A lysine projects from a helix near the start of the target, a MADF domain-containing protein from ladybird beetles (Coccinellidae). Around it lies a site of mixed charged and hydrophobic residues, and the binder facing it is a nanobody.

Target: MELNGKQVLVLIDLYQERRLLWDSSDSQHKLKNQRHDSLTEIAVSFEVDKNEIERKWKNFTSHFWREKKKEAETKRTWSGADEPYVSKWFAYQPINFLGDKNKPSKTQDSTKRK

Starting nanobody: QVQLQESGGGLVQAGGSLRLSCKASGITVSNALMTWYRQAPGKERELVALIDDDGEIFTVDSVKGRFTISRDNVQNTVYLEMNNLKPEDTAVYYCNAYDLNTYNKYWGQGTQVTVSS

Structure prediction before any mutation:
């Protein structure tokens, strides 16, 4: 898979749309067949092997939790002088739904209403 | 206030060509991740091609060499040039804009492409 830079935001978006893949409170989260079908849909969209999608996602989620931990640790350090750590990773905000399970994707239909 | 208007679809014989257009208003295409998707009846929507704000392009392998995404910043329009069309390319094609400043996403209404054998 040759997605680089901001193009990986499409992968993040496709995962976000499939709540069962990341939200442990989703009724289908633990359903093996439903997860398999959802991952297969993403892999078909990119025309790559499902294992490559899972590997890329694992790397993104590991990166997110490292950045989240840095942010949380600076907020817990009460020195009064230091600014909290702010991630400079371009995907931090797009993937933040992992840390805020009620944060929806901001999608709007541009179709004209009659 | 963002509107995406797809056009250029239609009926074409296999081996033929079409150019799809996605004219945007309320968003500047050079400040967004612009993506073409397609959806065939009974199937999930799938990625076709994208172009980011830096002009970097990704195209799925099944259409690589046949489809080309491009952008005209003056007309605020994104194109999908489709050559050597196959019946398998039959679908509704959708334009998507992902605003890189706000993270808002916008969809067009779609344009039908039908490729007859």
């Amino acid at each position: 898979m040759e997605l680089n830079g901001k193009q990986v935001l499409v992968l993040i978006d496709l995962y976000q749309e499939r709540r069962l893949l990341w939200d442990s409170s989703d009724s289908q989260h633990k359903l093996k067949n439903q997860r398999h079908d959802s991952l297969t849909e993403i892999a078909v969209s990119f025309e790559v092997d499902k294992n490559e999608i899972e590997r890329k996602w694992k790397n993104f989620t590991s990166h997110f939790w490292r950045e989240k931990k840095k942010e949380a640790e600076t907020k817990r350090t009460w020195s009064g002088a230091d600014e909290p750590y702010v991630s400079k990773w371009f995907a931090y905000q797009p993937i933040n739904f992992l840390g805020d399970k009620n944060k929806p994707s901001k999608t709007q239909d541009s179709t004209k209403r009659k | 206030q963002v509107q995406l208007q797809e056009s250029g679809g239609g009926l074409v014989q296999a081996g033929g060509s079409l150019r799809l257009s996605c004219k945007a208003s309320g968003i500047t295409v050079s400040n967004a991740l612009m993506t073409w998707y397609r959806q065939a009846p009974g199937k999930e929507r799938e990625l076709v091609a994208l172009i980011d704000d830096d002009g970097e392009i990704f195209t799925v392998d099944s259409v690589k060499g046949r489809f080309t995404i491009s952008r005209d910043n003056v007309q605020n329009t994104v194109y999908l040039e489709m050559n050597n069309l196959k019946p398998e390319d039959t679908a509704v094609y959708y334009c998507n804009a992902y605003d890189l400043n706000t993270y808002n996403k916008y969809w067009g209404q779609g344009t039908q492409v039908t490729v007859s054998s």

Every structure here is computed, and every effect on binding is a model's judgment of the interface, not a measurement. Residues are numbered sequentially along each chain, not by an antibody scheme. Substitutions are always in the binder, and each design is compared with the running best.

The first design changes asparagine 104 to proline in CDR3, where the asparagine has no steady target contact. According to the prediction, this makes the binder worse at holding the target. The proline only grazes target Gln108, while binder Leu47 loses a backbone hydrogen bond to Ser45 and binder Leu50 leaves Val10. Proline may constrain the loop unfavorably in this setting.

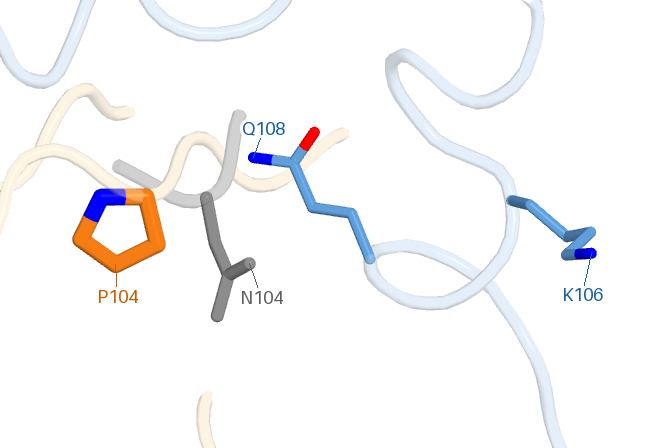
Asparagine 104 to proline near target Lys106 and Gln108, with the old side chain gray, the new one orange and target residues blue. Each close-up shows one of several predicted models, with close polar atoms joined by dashes; the discussion ignores those that don't recur across predictions.

Next comes aspartate 52 to serine in CDR2, where the aspartate brushes target Lys6 and Gln7. The predicted outcome for binding is essentially no change, and the starting design stays. Serine still brushes Gln7, and although binder Asp54 loses its salt bridge to Lys6, this pose seems to tolerate the loss.

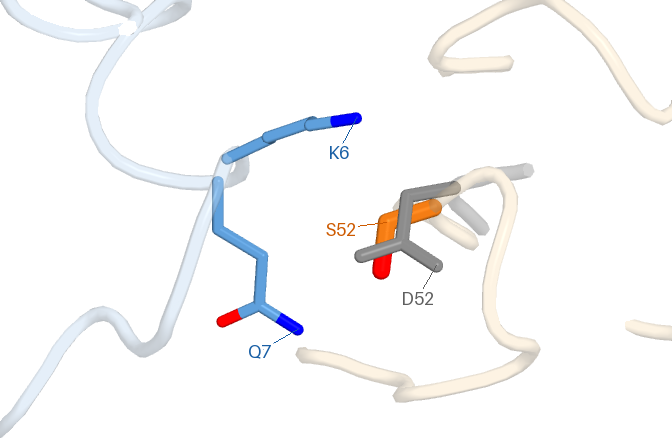
Aspartate 52 to serine, with target Lys6 and Gln7.

Phe58, also in CDR2, rests against target Leu3 and Phe46. Given phenylalanine 58 to lysine, the model would expect improved binding, and this becomes the running best. Lysine keeps the Phe46 contact and adds a salt bridge to target Glu47. The pose also shifts, bringing binder Tyr37 onto target Asp13 and Leu14, so the gain may owe as much to repositioning as to the new charge.

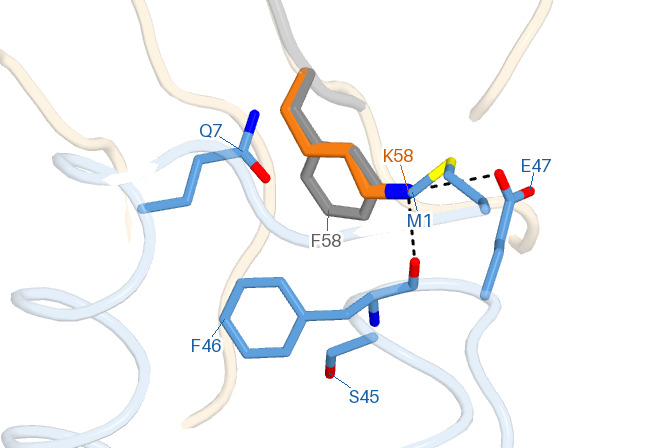
Phenylalanine 58 to lysine, with the old binder laid onto the new pose beside target Phe46 and Glu47.

Asp52 now lies against target Lys6. Introducing aspartate 52 to tyrosine sharply lowers predicted affinity. The model finds no reliable pose. Since serine was tolerated earlier, the bulky ring is a likelier culprit than the lost charge.

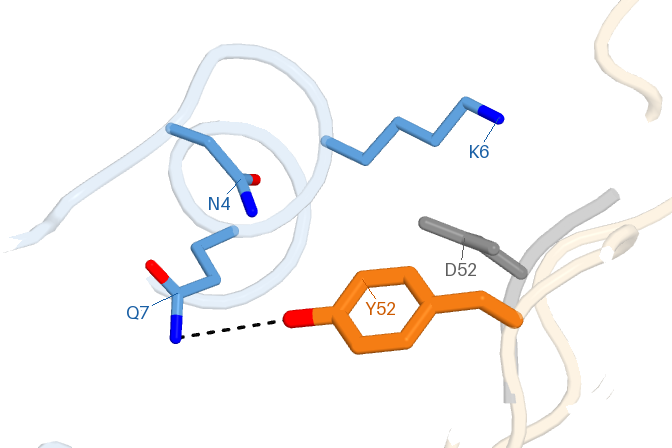
Aspartate 52 to tyrosine, with target Asn4, Lys6 and Gln7.

The following design combines aspartate 53 to glutamine, lysine 58 to tyrosine and leucine 100 to arginine. Asp53 and Leu100 both meet target Lys6, while Lys58 contacts Phe46 and Glu47. The combination is predicted to reduce affinity greatly, leaving no dependable pose. Removing an acid and adding a base beside Lys6 is plausibly unfavorable, but the substitutions cannot be judged separately.

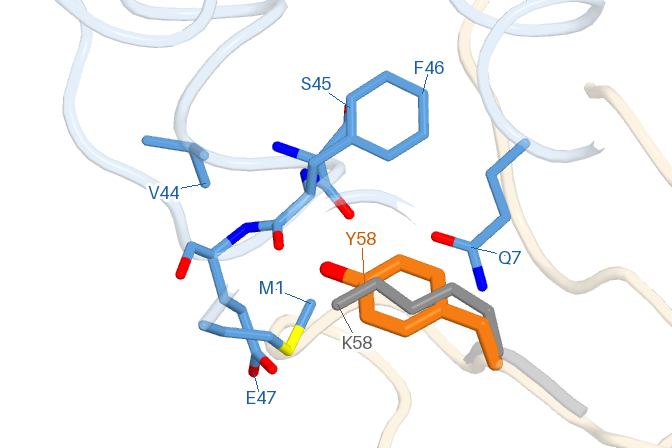
Lysine 58 to tyrosine, with the variant laid onto the earlier pose near target Phe46 and Glu47.

In CDR3, Lys105 forms a salt bridge with target Asp13 and a hydrogen bond with Gln16. According to the prediction, lysine 105 to arginine makes the binder much worse at holding the target. Arginine keeps both interactions, so the local contacts do not explain the result. Elsewhere the binder loses packing on target Leu9, Val10 and Phe46, suggesting that the larger group disturbs the overall fit.

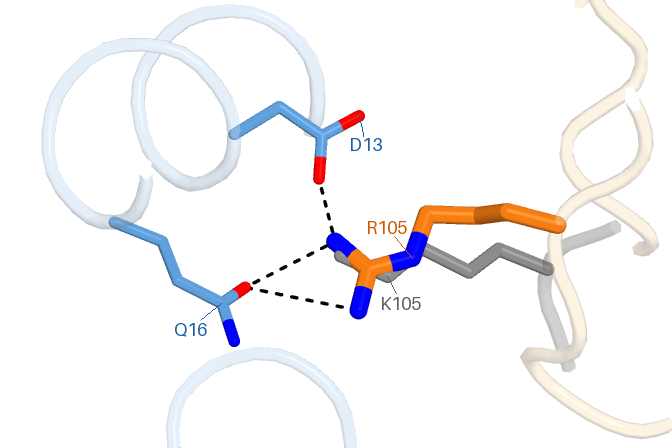
Lysine 105 to arginine, with target Asp13 and Gln16.

Another design changes tyrosine 98 to methionine. This CDR3 tyrosine lies against target Leu9, Asp13 and Pro94, and hydrogen-bonds to Asp13. The computed outcome is a steep decline in binding, with no convincing pose. Methionine offers hydrophobic surface but no good partner for the aspartate, which may be the problem.

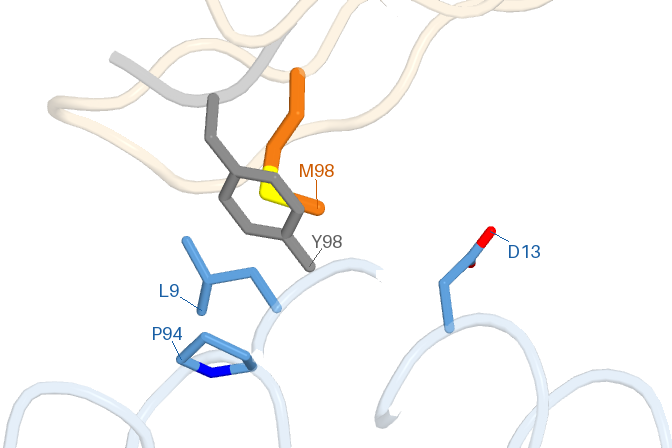
Tyrosine 98 to methionine, with target Leu9, Asp13 and Pro94.

Given tyrosine 98 to arginine, replacing the same contacts, the model would expect improved binding, and this design becomes the running best. Arginine still lies along target Leu9 and Pro94 and forms a salt bridge with Asp13. Binder Arg45 also gains one with target Glu17. Position 98 appears to suit a long side chain with a hydrogen-bonding tip, preferably positive.

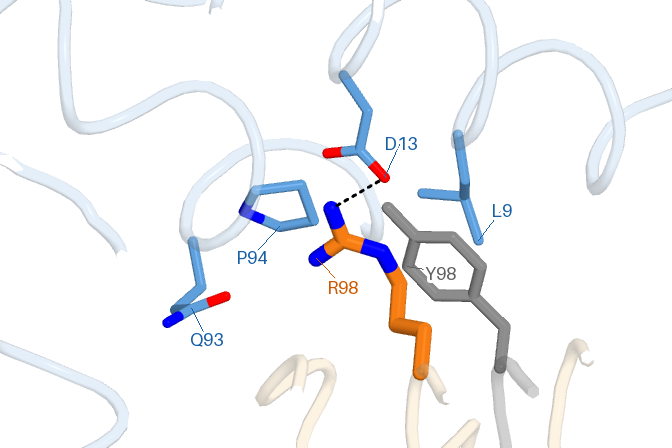
Tyrosine 98 to arginine, with target Leu9, Asp13, Gln93 and Pro94.

Now glutamate 56 to aspartate comes with lysine 58 to phenylalanine and arginine 98 to tyrosine. Glu56 has no steady contact, whereas Lys58 and Arg98 pair with target Glu47 and Asp13. Introducing these substitutions greatly lowers predicted affinity. The pose shifts: Asp56 makes a backbone hydrogen bond with target Gln7, Phe58 meets Met1, Leu3 and Phe46, and Tyr98 keeps only Leu9. Binder Arg45 also loses Glu17. The design undoes both accepted substitutions, and the lost charge pairs probably contribute.

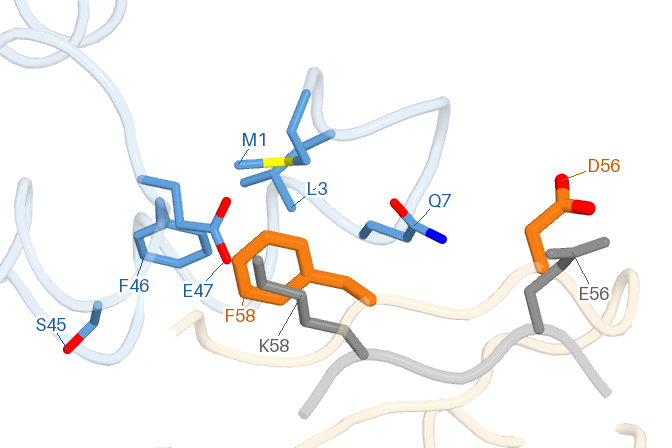
Lysine 58 to phenylalanine and glutamate 56 to aspartate, with target Met1, Leu3, Gln7, Phe46 and Glu47.

The next design joins asparagine 31 to threonine, lysine 58 to phenylalanine and asparagine 104 to proline. Asn31 in CDR1 has no steady contact, Lys58 meets target Phe46 and Glu47, and Asn104 now hydrogen-bonds to Gln93. Compared with the running best, this set is predicted to enhance affinity, and all of it is carried forward. Thr31 makes no lasting contact, Phe58 rests on Phe46, Pro104 skims Gln93, and binder Leu33 gains target Lys6. These contacts do not explain the gain, and no single substitution can take credit. Phe58 and Pro104 both appeared in weaker designs, so context evidently matters.

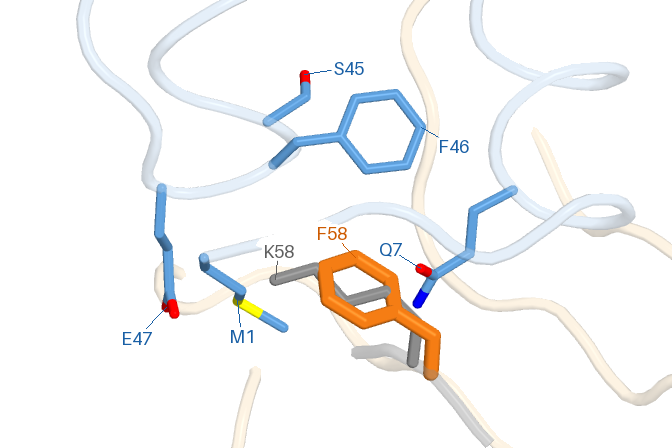
Lysine 58 to phenylalanine, with target Ser45, Phe46 and Glu47.

Leu33 in CDR1 sits against target Lys6 and Leu9. According to the prediction, leucine 33 to glutamate makes the binder far worse at holding the target. No trustworthy pose emerges. Despite the nearby lysine, this spot probably needs nonpolar packing, and burying a carboxylate against Leu9 would be costly.

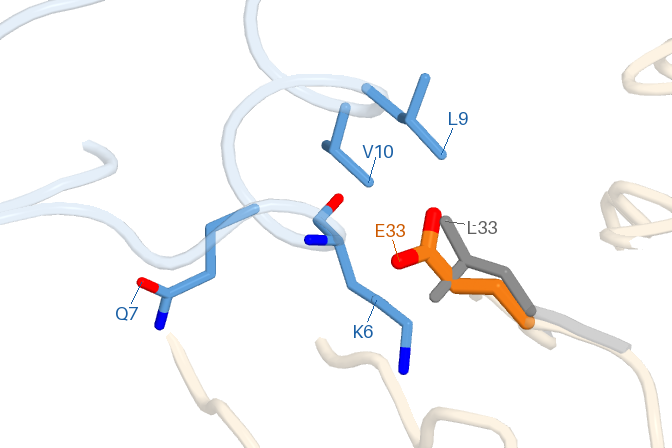
Leucine 33 to glutamate, with the variant laid onto the earlier pose near target Lys6, Leu9 and Val10.

Leucine 33 to phenylalanine is then combined with leucine 50 to phenylalanine and tyrosine 103 to leucine. Leu33 meets target Lys6 and Leu9, Leu50 in CDR2 meets Val10, and Tyr103 in CDR3 spans Leu9, Phe90, Gln93 and Pro94. The predicted outcome is a large decline. Phe33 trades Leu9 for Val10, Phe50 keeps Val10, and Leu103 retains only Pro94. Uncovering Leu9 and Phe90 is a plausible cause, though none of the substitutions is isolated.

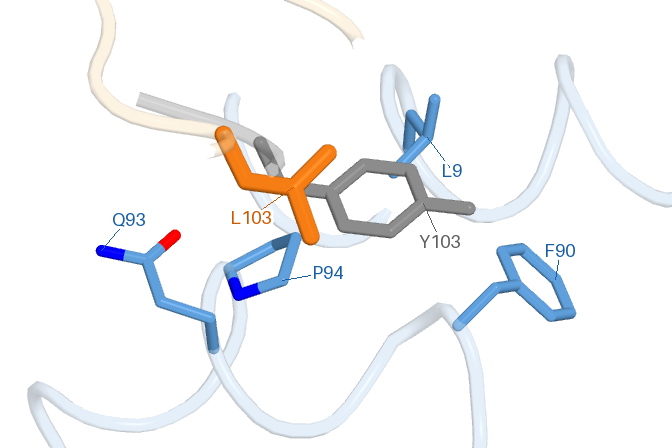
Tyrosine 103 to leucine, with target Leu9, Phe90, Gln93 and Pro94.

Tyr106 in CDR3 has no steady target contact. Given tyrosine 106 to serine, the model would expect roughly unaltered binding, and the running best stands. Serine likewise makes no lasting contact.

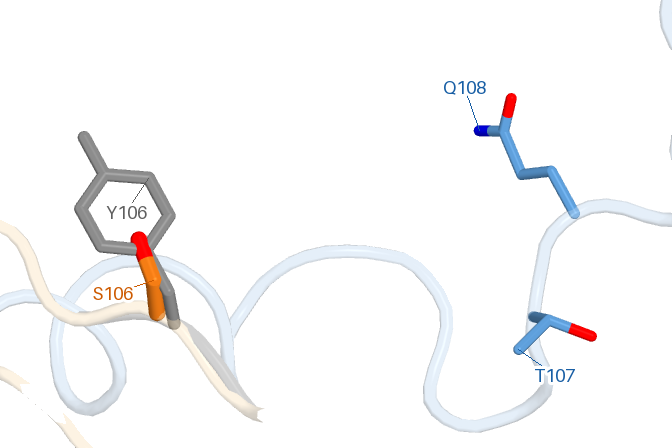
Tyrosine 106 to serine, with target Thr107 and Gln108.

Introducing tyrosine 106 to asparagine at that same unengaged position keeps predicted affinity about level, and it is not adopted. Asparagine also finds no steady partner, so the ring seems dispensable for binding.

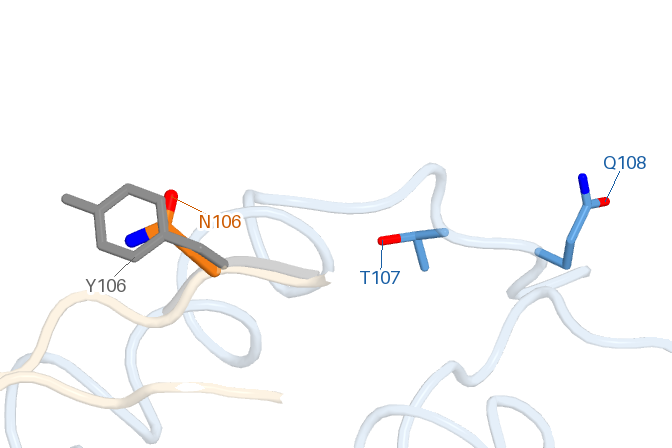
Tyrosine 106 to asparagine, with target Thr107 and Gln108.

Another design combines leucine 50 to valine, aspartate 54 to glutamine and tyrosine 103 to arginine. The old residues contact, respectively, target Val10, Lys6 through a salt bridge, and the patch around Leu9 and Phe90. Together the substitutions are predicted to reduce affinity sharply. Val50 keeps Val10, but Gln54 hardly reaches Lys6. Arg103 keeps Gln93 and Pro94 and hydrogen-bonds to the Phe90 backbone, yet leaves Leu9. The lost charge pair and the lost aromatic packing could both matter.

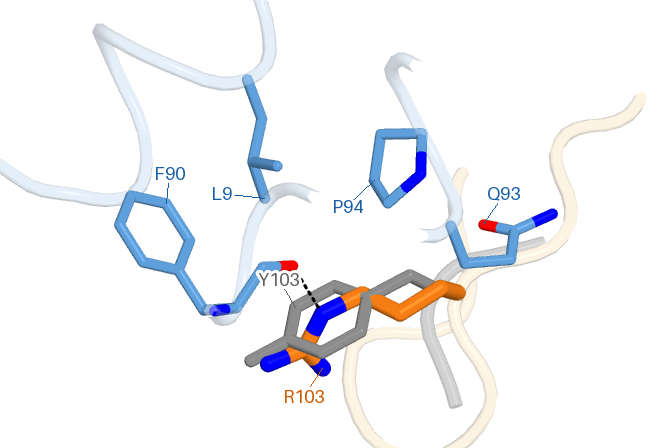
Tyrosine 103 to arginine, with target Leu9, Phe90, Gln93 and Pro94.

Leucine 33 to methionine revisits the contact with target Lys6 and Leu9. According to the prediction, it makes the binder worse at holding the target. Methionine keeps both neighbors and adds Val10, so the contacts alone do not explain the decline. Leucine's branched, less flexible shape may simply fit better.

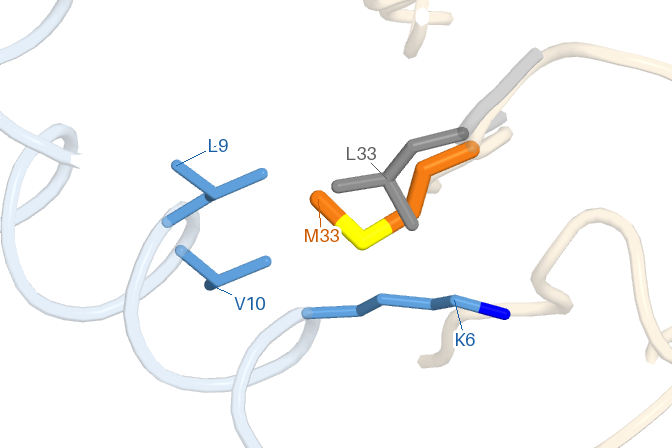
Leucine 33 to methionine, with target Lys6, Leu9 and Val10.

The best design overall carries asparagine 31 to threonine, tyrosine 98 to arginine and asparagine 104 to proline, with position 58 back to phenylalanine. Its interface is modelled with confidence, and it is predicted to bind far better than the starting design.

Final nanobody: QVQLQESGGGLVQAGGSLRLSCKASGITVSTALMTWYRQAPGKERELVALIDDDGEIFTVDSVKGRFTISRDNVQNTVYLEMNNLKPEDTAVYYCNARDLNTYPKYWGQGTQVTVSS

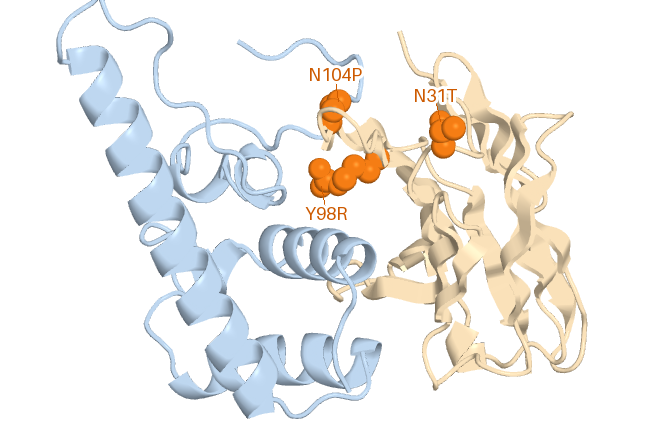
The final complex, with the target pale blue, the binder pale orange and side chains that differ from the start as orange spheres.

The predictions favor a binder that covers the target's hydrophobic residues and complements the charges around them. Target Lys6 is met by binder Asp52, Asp53 and Asp54. Target Asp13 takes positive partners, specifically arginine at 98 and lysine at 105, while binder Arg45 and Lys64 pair with target Glu17 and Glu47. For packing, the favored arrangement sets binder Leu33 and Tyr103 on target Leu9, with the tyrosine extending to Phe90 and Pro94. Binder Tyr37, Leu47, Leu50 and Phe58 cover target Val10, Leu14 and Phe46, so the framework carries part of the interface.

Position 106 appears tolerant, and the choices at 58 and 104 depend on context. The predictions argue against a bulky ring at 52, methionine at 98, arginine at 105, and glutamate or methionine at 33. Less certainly, because those substitutions came in groups, they also discourage giving up the aromatic ring at 103.